# Side-chain chemistry at a nanobody interface with aspartate/glutamate leucyltransferase

This site on bacterial aspartate/glutamate leucyltransferase poses a problem of mixed chemistry. Its strands place acidic side chains, which favor water, beside aromatic ones, which favor burial, and a neighboring helix carries both kinds of charge. A nanobody must accommodate all of these at once.

All structures here are generated by a model, and every effect on binding is predicted from them rather than measured. Residues are numbered sequentially along each chain, without an antibody numbering scheme.

Target: MHILNRDIEFVEEGRECSYFNEQVSDIRYRYLHSCSTEQYQLMLERGWRRFGKMHFVPECKACTKCISMRIDVANYKFSKSEKRVISKNKDTKLFIRPPSITMEHLNLYDKYHKFMNEKKNWPYSPIEPNEYIKSYVDAKEEYAKEFLYVRDDKLIGVALVDVLPKSISAIYCYYDHDYQDLSIGKFSVLAQIKIAKEMKIPYIYLGYWIKDHYSMGYKESYNPFEVLKNRASLDQDTIWEKYEL

Starting nanobody: EVQLVESGGGLVQPGGSLRLSCAASGRTSIINNMAWYRQAPGKGRELVAGIRRSGRRVYADSVKGRFTISRDNAKNTLYLQMNSLRPEDTAVYYCAAGSAGEGSPFYVLPSSFDYWGQGTLVTVSS

The two are predicted to dock like this:
Amino acid sequence: MHILNRDIEFVEEGRECSYFNEQVSDIRYRYLHSCSTEQYQLMLERGWRRFGKMHFVPECKACTKCISMRIDVANYKFSKSEKRVISKNKDTKLFIRPPSITMEHLNLYDKYHKFMNEKKNWPYSPIEPNEYIKSYVDAKEEYAKEFLYVRDDKLIGVALVDVLPKSISAIYCYYDHDYQDLSIGKFSVLAQIKIAKEMKIPYIYLGYWIKDHYSMGYKESYNPFEVLKNRASLDQDTIWEKYEL
Amino acid sequence: EVQLVESGGGLVQPGGSLRLSCAASGRTSIINNMAWYRQAPGKGRELVAGIRRSGRRVYADSVKGRFTISRDNAKNTLYLQMNSLRPEDTAVYYCAAGSAGEGSPFYVLPSSFDYWGQGTLVTVSS
């Protein structure tokens, strides 16, 4: 096959939203064979997210409810409940390395999604190793990391995280529900904040926030944070503003 | 084994319309994702449009609003309705099919297609 090795850009049309008003949801995708730290920083600042080499940003015509947010690390102070989550995880070991794939990764990923299917009615299918690679391993840039959470010599959580000089970006997190009292999903965000403070990284990008939404509203608990006010192209300035709770 | 045969190409004036068809035969039960790619002389093959088994569609920016991809799963046939054609749409159009999972965000990548047609030429000339 003589397919040229070039980047691809396209728009996927979403299905109409069944609210009182019809909403058309479009997502712009850019598949980038390589993405430098500098280019990726610009994309993050403009609301782009990624799985593997596939980058995406909402481009809905009428709806603006999916708001890009970033945690203000310099001014972040852990709450009493967050300190409790950190204390519960004092014996949880964190290892940071380049993304990889093992049977442990696949087994934990499958266990997580089976549980989410049962408890949250998420769609479920067994993970194919090549799909895991495309989503979480294929991006080989130096900023791409996996955070491995180990308790009792057992892998209990994995977070896919980008660590750049000026940004941390939380891509995805999956964990063992048998350890749900440790709140690994929340602990992973708190660990990223601690690392960002130590490395003097000013912002953590948690993706899209929807105010008062049952599954997308929780991100406002990580305050202070900023929200993106404009849809800027890569050569336009961004407007980030502190959000007033 | 799956075979894909394109038809409907030809010569058309700028602003005109054409409808391409791609008939799939053989082990068609394994087909999940389908797409149209095109290749202009001296250029690389580029995505035009893709479609999932569920009917969810993607389009390249250069054709969005002018082209419509559709499929008939019962007939195992893929279509491309091309309206408002431009000289830069001149290319050989290829049908592609693969077995990528319904939830895959990568389903339009060239590596996600195991089967390709021989192509049909579309010429848009004033």
């Amino acid at each position: 096959m003589h397919i040229l090795n070039r980047d691809i850009e396209f728009v996927e049309e979403g299905r109409e939203c069944s609210y009182f008003n019809e909403q058309v949801s479009d997502i712009r995708y850019r598949y980038l064979h390589s993405c430098s730290t500098e280019q990726y920083q610009l994309m993050l600042e403009r609301g782009w997210r990624r799985f593997g080499k596939m980058h995406f940003v909402p481009e809905c015509k009428a709806c603006t409810k999916c708001i890009s947010m970033r945690i203000d690390v310099a001014n972040y102070k852990f709450s009493k409940s967050e300190k409790r989550v950190i204390s519960k995880n004092k014996d949880t070991k964190l290892f940071i390395r380049p993304p990889s794939i093992t049977m442990e990764h696949l087994n934990l990923y499958d266990k997580y999604h089976k549980f989410m299917n049962e408890k949250k009615n998420w769609p479920y299918s067994p993970i194919e190793p090549n799909e895991y690679i495309k989503s979480y391993v294929d991006a080989k840039e130096e900023y791409a990391k996996e955070f491995l959470y180990v308790r009792d010599d057992k892998l209990i959580g994995v977070a896919l995280v980008d660590v750049l000089p000026k940004s941390i970006s939380a891509i995805y997190c999956y964990y063992d529900h048998d350890y749900q009292d440790l709140s690994i999903g929340k602990f992973s965000v708190l660990a990223q904040i601690k690392i960002a403070k130590e490395m003097k990284i000013p912002y953590i990008y948690l993706g899209y926030w929807i105010k008062d939404h049952y599954s997308m509203g929780y991100k406002e608990s990580y305050n202070p944070f900023e929200v993106l006010k404009n849809r800027a192209s890569l050569d336009q300035d961004t407007i980030w503003e502190k959000y007033e709770l | 084994e799956v075979q894909l045969v394109e038809s409907g190409g030809g010569l058309v004036q700028p602003g005109g319309s054409l409808r391409l068809s791609c008939a799939a035969s053989g082990r068609t039960s394994i087909i999940n994702n389908m797409a149209w790619y095109r290749q202009a002389p001296g250029k690389g093959r580029e995505l035009v449009a893709g479609i999932r088994r569920s009917g969810r569609r993607v389009y390249a920016d250069s054709v969005k609003g002018r082209f419509t991809i559709s499929r008939d799963n019962a007939k195992n046939t893929l279509y491309l309705q091309m309206n408002s054609l431009r000289p830069e749409d001149t290319a050989v159009y290829y049908c592609a099919a693969g077995s990528a999972g319904e939830g895959s965000p990568f389903y339009v990548l060239p590596s996600s297609f195991d089967y390709w047609g021989q192509g049909t030429l579309v010429t848009v000339s004033s």

Initially, the binder's second complementarity-determining region (CDR2) runs along target residues Phe10 to Glu13, while CDR3 reaches Tyr31, Met54 and the helix bearing Glu131 and Lys134. Each step edits the current lead, the best design so far, and is compared with it.

## 1. Position 110

With methionine in place of Pro110 in CDR3, predicted binding is stronger. Proline rests against target Ile3, whereas methionine has no steady partner in this model. Elsewhere, binder Arg56 gains a salt bridge to target Glu12. The local contacts do not explain the gain, though removing proline may relax the backbone. The variant becomes the current lead.

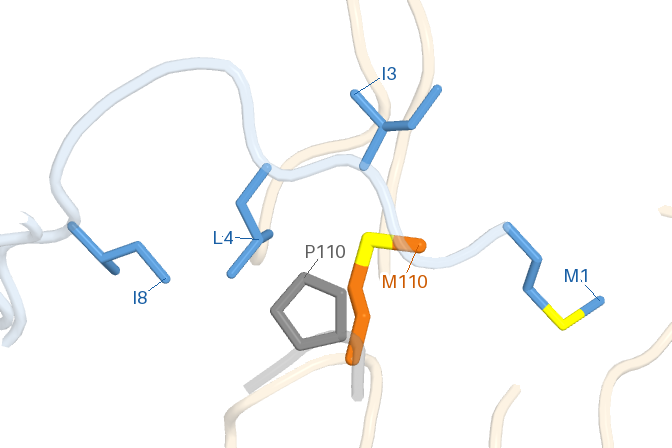
Methionine (orange) in place of Pro110 (gray), with target Met1, Ile3, Leu4 and Ile8 in blue. These views use one predicted model apiece and draw its polar contacts as dashes; the text counts only contacts that most of the models share.

## 2. Position 109

Asparagine in place of Leu109 in CDR3 makes predicted binding far weaker. Leucine lies against target Tyr31, and the variant has no reliably modelled position on the target. A polar amide is probably a poor substitute for hydrocarbon beside this ring. Leucine stays.

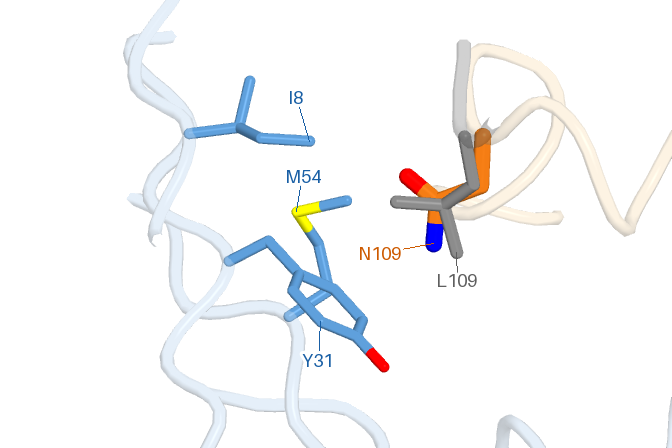
Asparagine in place of Leu109, near target Ile8, Tyr31 and Met54.

## 3. Positions 105 and 106

CDR3 takes histidine in place of Pro105 and glutamate in place of Phe106, and predicted binding is much weaker. In the current lead, proline contacts target Tyr29, while phenylalanine nestles among Tyr31, Phe51, Met54, Lys134 and Ser135. The variant cannot be placed with confidence. Burying a charge is a plausible cause, but this step cannot separate the edits. Both are dropped.

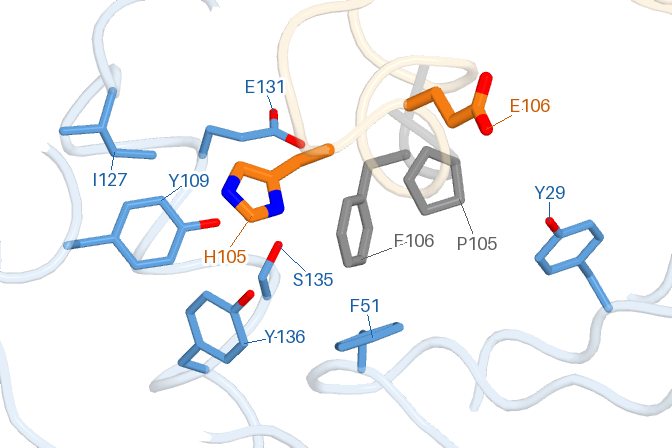
Histidine in place of Pro105 and glutamate in place of Phe106, overlaid on the earlier pose near target Tyr29, Phe51, Glu131 and Ser135.

## 4. Positions 54 and 105

Arginine in place of Ser54 in CDR2, with glutamate in place of Pro105 in CDR3, gives far weaker predicted binding. Serine has no steady contact to lose, proline meets target Tyr29, and the new arrangement is uncertain. Glutamate may sit poorly near the target's aromatic rings and acidic Glu131, although arginine could also be responsible. Neither is kept.

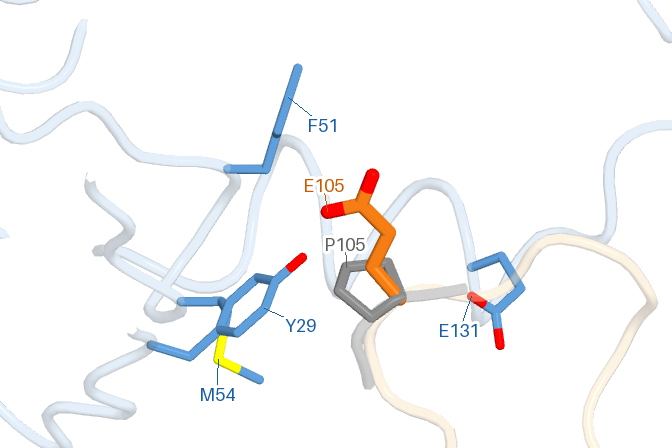
Glutamate in place of Pro105, with target Tyr29, Phe51, Met54 and Glu131.

## 5. Position 106

With glutamate in place of Phe106 as the only edit, predicted binding is far weaker. No dependable complex emerges, so this edit alone suffices for a loss like that in step 3. The ring spans the target's hydrophobic strand residues and its helix, where a carboxylate would presumably shed water with little compensation. Phenylalanine stays.

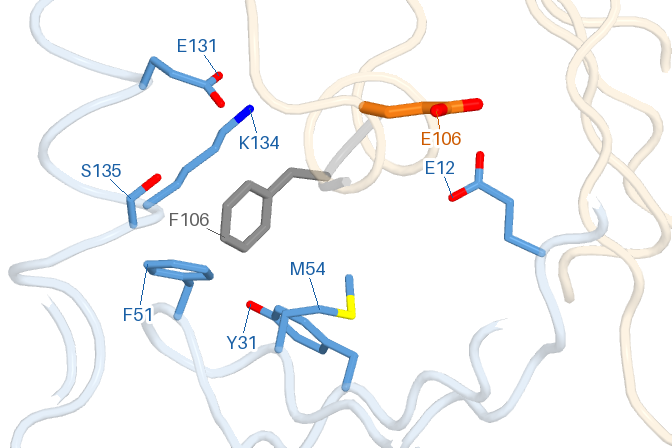
Glutamate in place of Phe106, overlaid on the earlier pose among target Tyr31, Phe51, Met54, Lys134 and Ser135.

## 6. Positions 107 and 112

Arginine in place of Tyr107 and threonine in place of Ser112, both in CDR3, leave predicted binding much weaker. Tyrosine has no persistent target contact, and serine only grazes target Lys134, yet the variant finds no convincing placement. These contacts do not explain the loss; a change in loop shape is one possibility. Both edits are discarded.

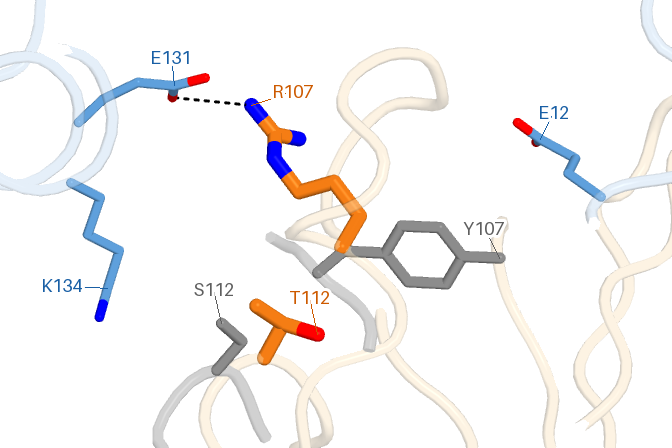
Arginine in place of Tyr107 and threonine in place of Ser112, with target Glu12, Glu131 and Lys134.

## 7. Positions 101 and 105

With proline in place of Gly101 and lysine in place of Pro105 in CDR3, predicted binding is far stronger. Glycine has no steady partner, but the new proline leans on target Glu131. At position 105, contact shifts from target Tyr29 to Phe51. Binder Arg57 also gains a salt bridge to target Glu13, and binder Leu109 reaches target Asn5 and Ile8.

Proline may stiffen the loop usefully, while lysine's hydrocarbon stem can lie against a ring. Neither edit can be credited alone, and both enter the current lead.

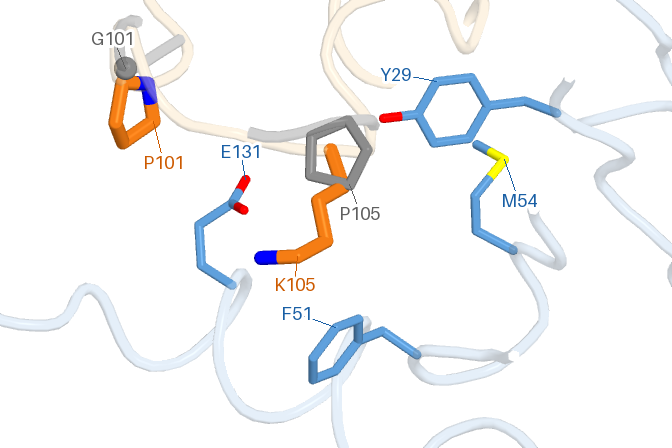
Proline in place of Gly101 and lysine in place of Pro105, with target Tyr29, Phe51, Met54 and Glu131.

## 8. Positions 105 and 110

Isoleucine in place of Lys105 and glutamate in place of Met110 leave predicted binding about the same. Isoleucine extends contact from target Phe51 to Tyr29 and Met54. Glutamate loses what methionine has by now acquired: packing against target Ile3 and a backbone hydrogen bond to Asn5. Binder Leu109 and Ser111 also lose contacts with that asparagine. Gains and losses may cancel, and the current lead stands.

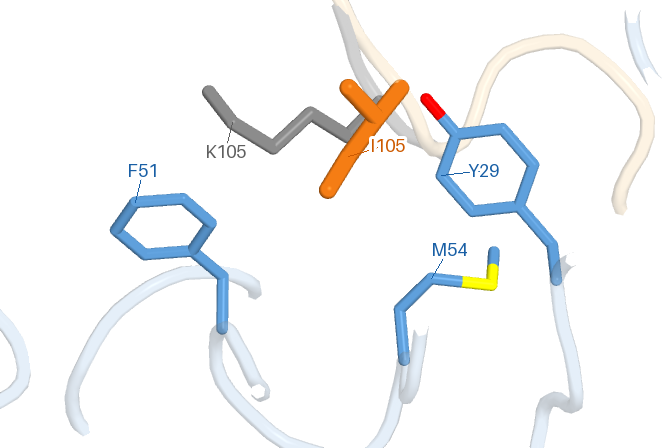
Isoleucine in place of Lys105, beside target Tyr29, Phe51 and Met54.

## 9. Positions 58 and 105

Alanine in place of Val58 in CDR2 accompanies isoleucine in place of Lys105, and predicted binding is stronger. Alanine keeps valine's contacts with target Phe10 and Glu12 with less bulk. Isoleucine again adds Tyr29 and Met54 to Phe51, a target patch that plausibly suits a branched nonpolar side chain. Their separate contributions are unresolved, and both are carried forward.

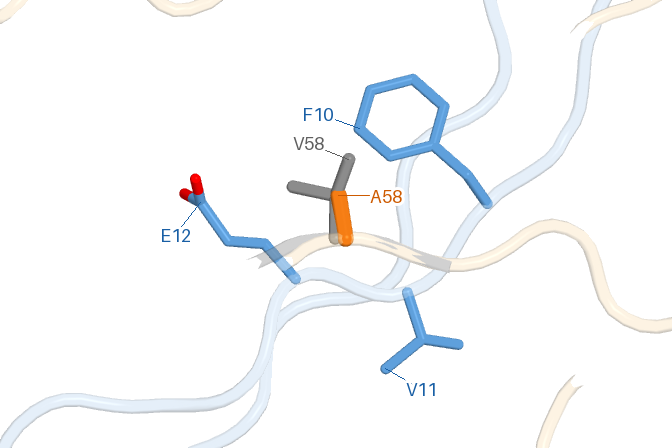
Alanine in place of Val58, alongside target Phe10, Val11 and Glu12.

## 10. Position 106

Valine in place of Phe106 yields weaker predicted binding. It retains target Lys134 but loses Phe51, Met54 and Ser135, while binder Leu109 loses target Ile8. New hydrogen bonds from binder Ser111 and Ser112 to Lys134 apparently do not compensate. The position seems to need reach as well as hydrophobicity, and phenylalanine is retained.

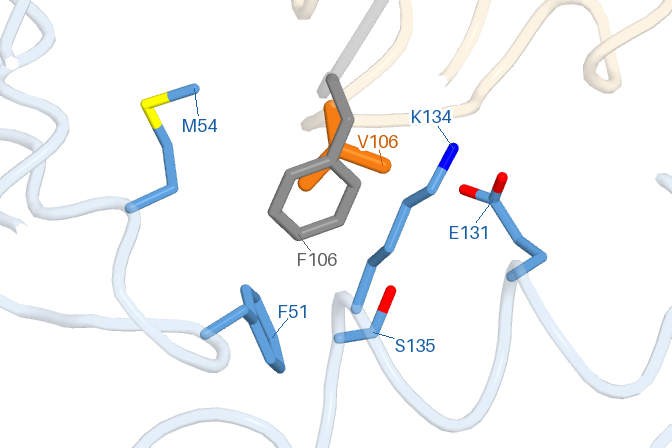
Valine in place of Phe106, among target Phe51, Met54, Glu131, Lys134 and Ser135.

## 11. Positions 107 and 111

With tryptophan in place of Tyr107 and aspartate in place of Ser111 in CDR3, predicted binding hardly changes. Where tyrosine brushes target Glu12, tryptophan packs against it and forms a hydrogen bond. Aspartate preserves serine's hydrogen bonds to target Asn5, adding packing there and a salt bridge to Lys134. The cost of stripping water from these polar groups may offset their new pairings. Neither edit is adopted.

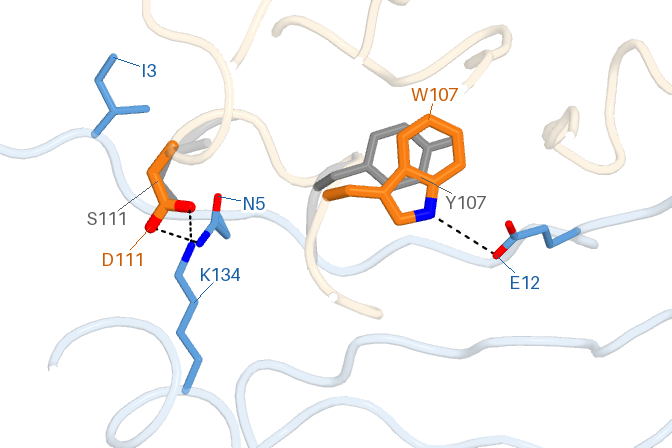
Tryptophan in place of Tyr107 and aspartate in place of Ser111, with target Ile3, Asn5, Glu12 and Lys134.

## 12. Positions 52 and 110

Threonine in place of Arg52 in CDR2 and glutamate in place of Met110 in CDR3 give essentially unchanged predicted binding. Threonine forfeits the salt bridge to target Glu12. Glutamate still meets target Ile3 but lacks the backbone hydrogen bond to Asn5. The bridge appears dispensable here, perhaps offset by new contacts from binder Lys64 and Pro101 to target Glu13 and Glu128, respectively. The current lead remains.

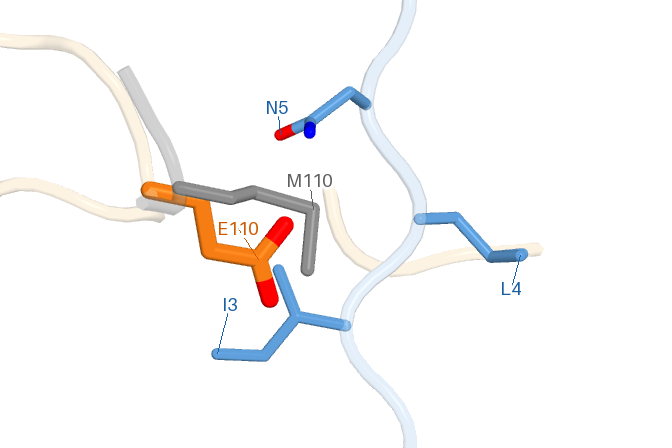
Glutamate in place of Met110, near target Ile3, Leu4 and Asn5.

## 13. Position 111

Asparagine in place of Ser111 leaves predicted binding roughly level. It keeps a hydrogen bond to target Asn5 and trades the backbone bond for packing, apparently an even exchange between small polar residues. Serine stays.

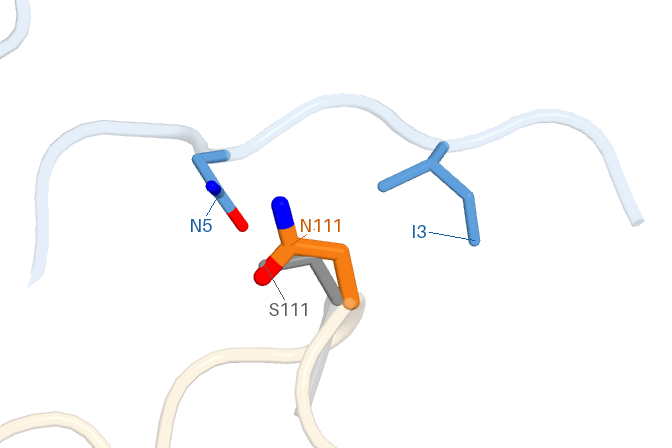
Asparagine in place of Ser111, with target Ile3 and Asn5.

## 14. Position 59

With valine in place of Tyr59 in CDR2, predicted binding is much as before. The ring's contact with target Glu13 disappears, but the main-chain hydrogen bond to Val11 survives, and binder Asp61 gains another to target Glu9. Backbone pairing probably matters more here than the ring. The edit is not kept.

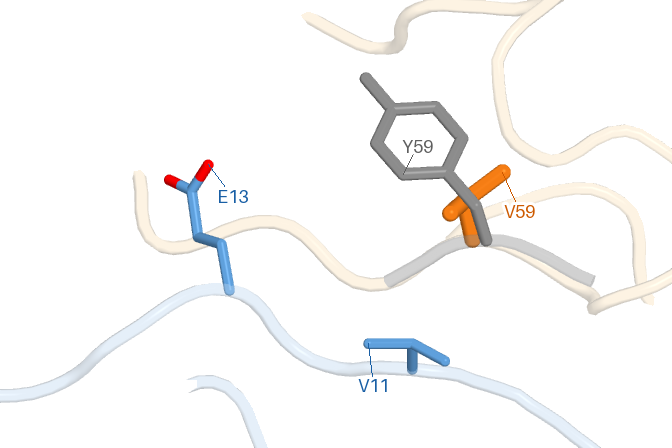
Valine in place of Tyr59, beside target Val11 and Glu13.

## 15. Positions 52 and 56

CDR2 takes serine in place of Arg52 and proline in place of Arg56, and predicted binding is far weaker. In the current lead, Arg52 pairs with target Glu12. Arg56 lies against target Glu12 and the like-charged Arg15, and hydrogen-bonds to the Glu13 backbone. The variant's placement is unreliable. Since step 12 tolerates losing Arg52, suspicion falls on proline, which cannot donate hydrogen bonds and may distort the loop, although it is not tested alone. Both edits are dropped.

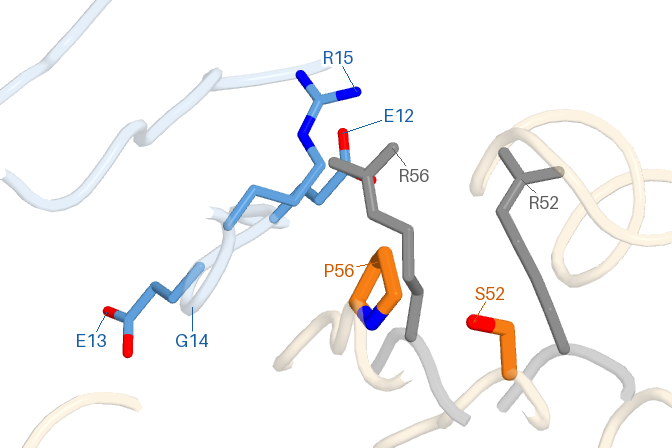
Serine in place of Arg52 and proline in place of Arg56, with target Glu12, Glu13, Gly14 and Arg15.

## What the predictions favor

The best design comes from step 9, with far stronger predicted binding than the start. It carries alanine in place of Val58, proline in place of Gly101, isoleucine in place of Pro105 and methionine in place of Pro110.

Final nanobody: EVQLVESGGGLVQPGGSLRLSCAASGRTSIINNMAWYRQAPGKGRELVAGIRRSGRRAYADSVKGRFTISRDNAKNTLYLQMNSLRPEDTAVYYCAAGSAPEGSIFYVLMSSFDYWGQGTLVTVSS

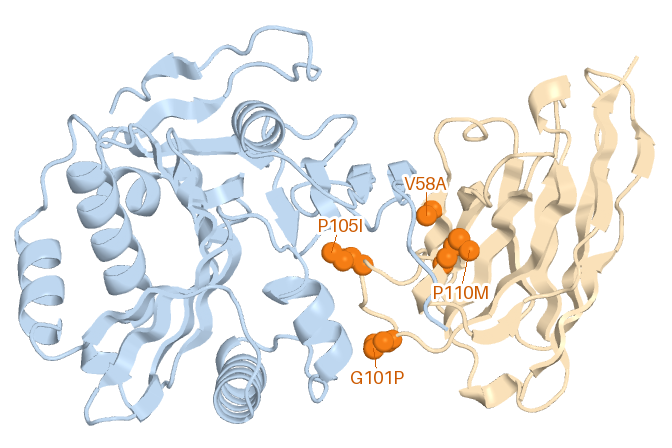
The final complex, with the target pale blue, the binder pale orange and side chains that differ from the start as orange spheres.

The predictions favor a nonpolar center in CDR3: a large aromatic at 106 between target Phe51, Met54 and the helix, and leucine at 109 against target Ile8 and Tyr31. They also favor methionine over proline at 110. Proline at 101, isoleucine at 105 and alanine at 58 are supported only through paired edits.

Around this center, the favored binder pairs the backbones of Arg57 and Tyr59 with target Glu13 and Val11, keeps Arg56, and offers target Asn5 a small polar residue at 111. Extra polar contacts need not help. The predictions argue against an acidic or small side chain at 106 and a polar amide at 109. Less certainly, because each comes with a second edit, they disfavor proline at 56, glutamate at 105 and arginine at 107.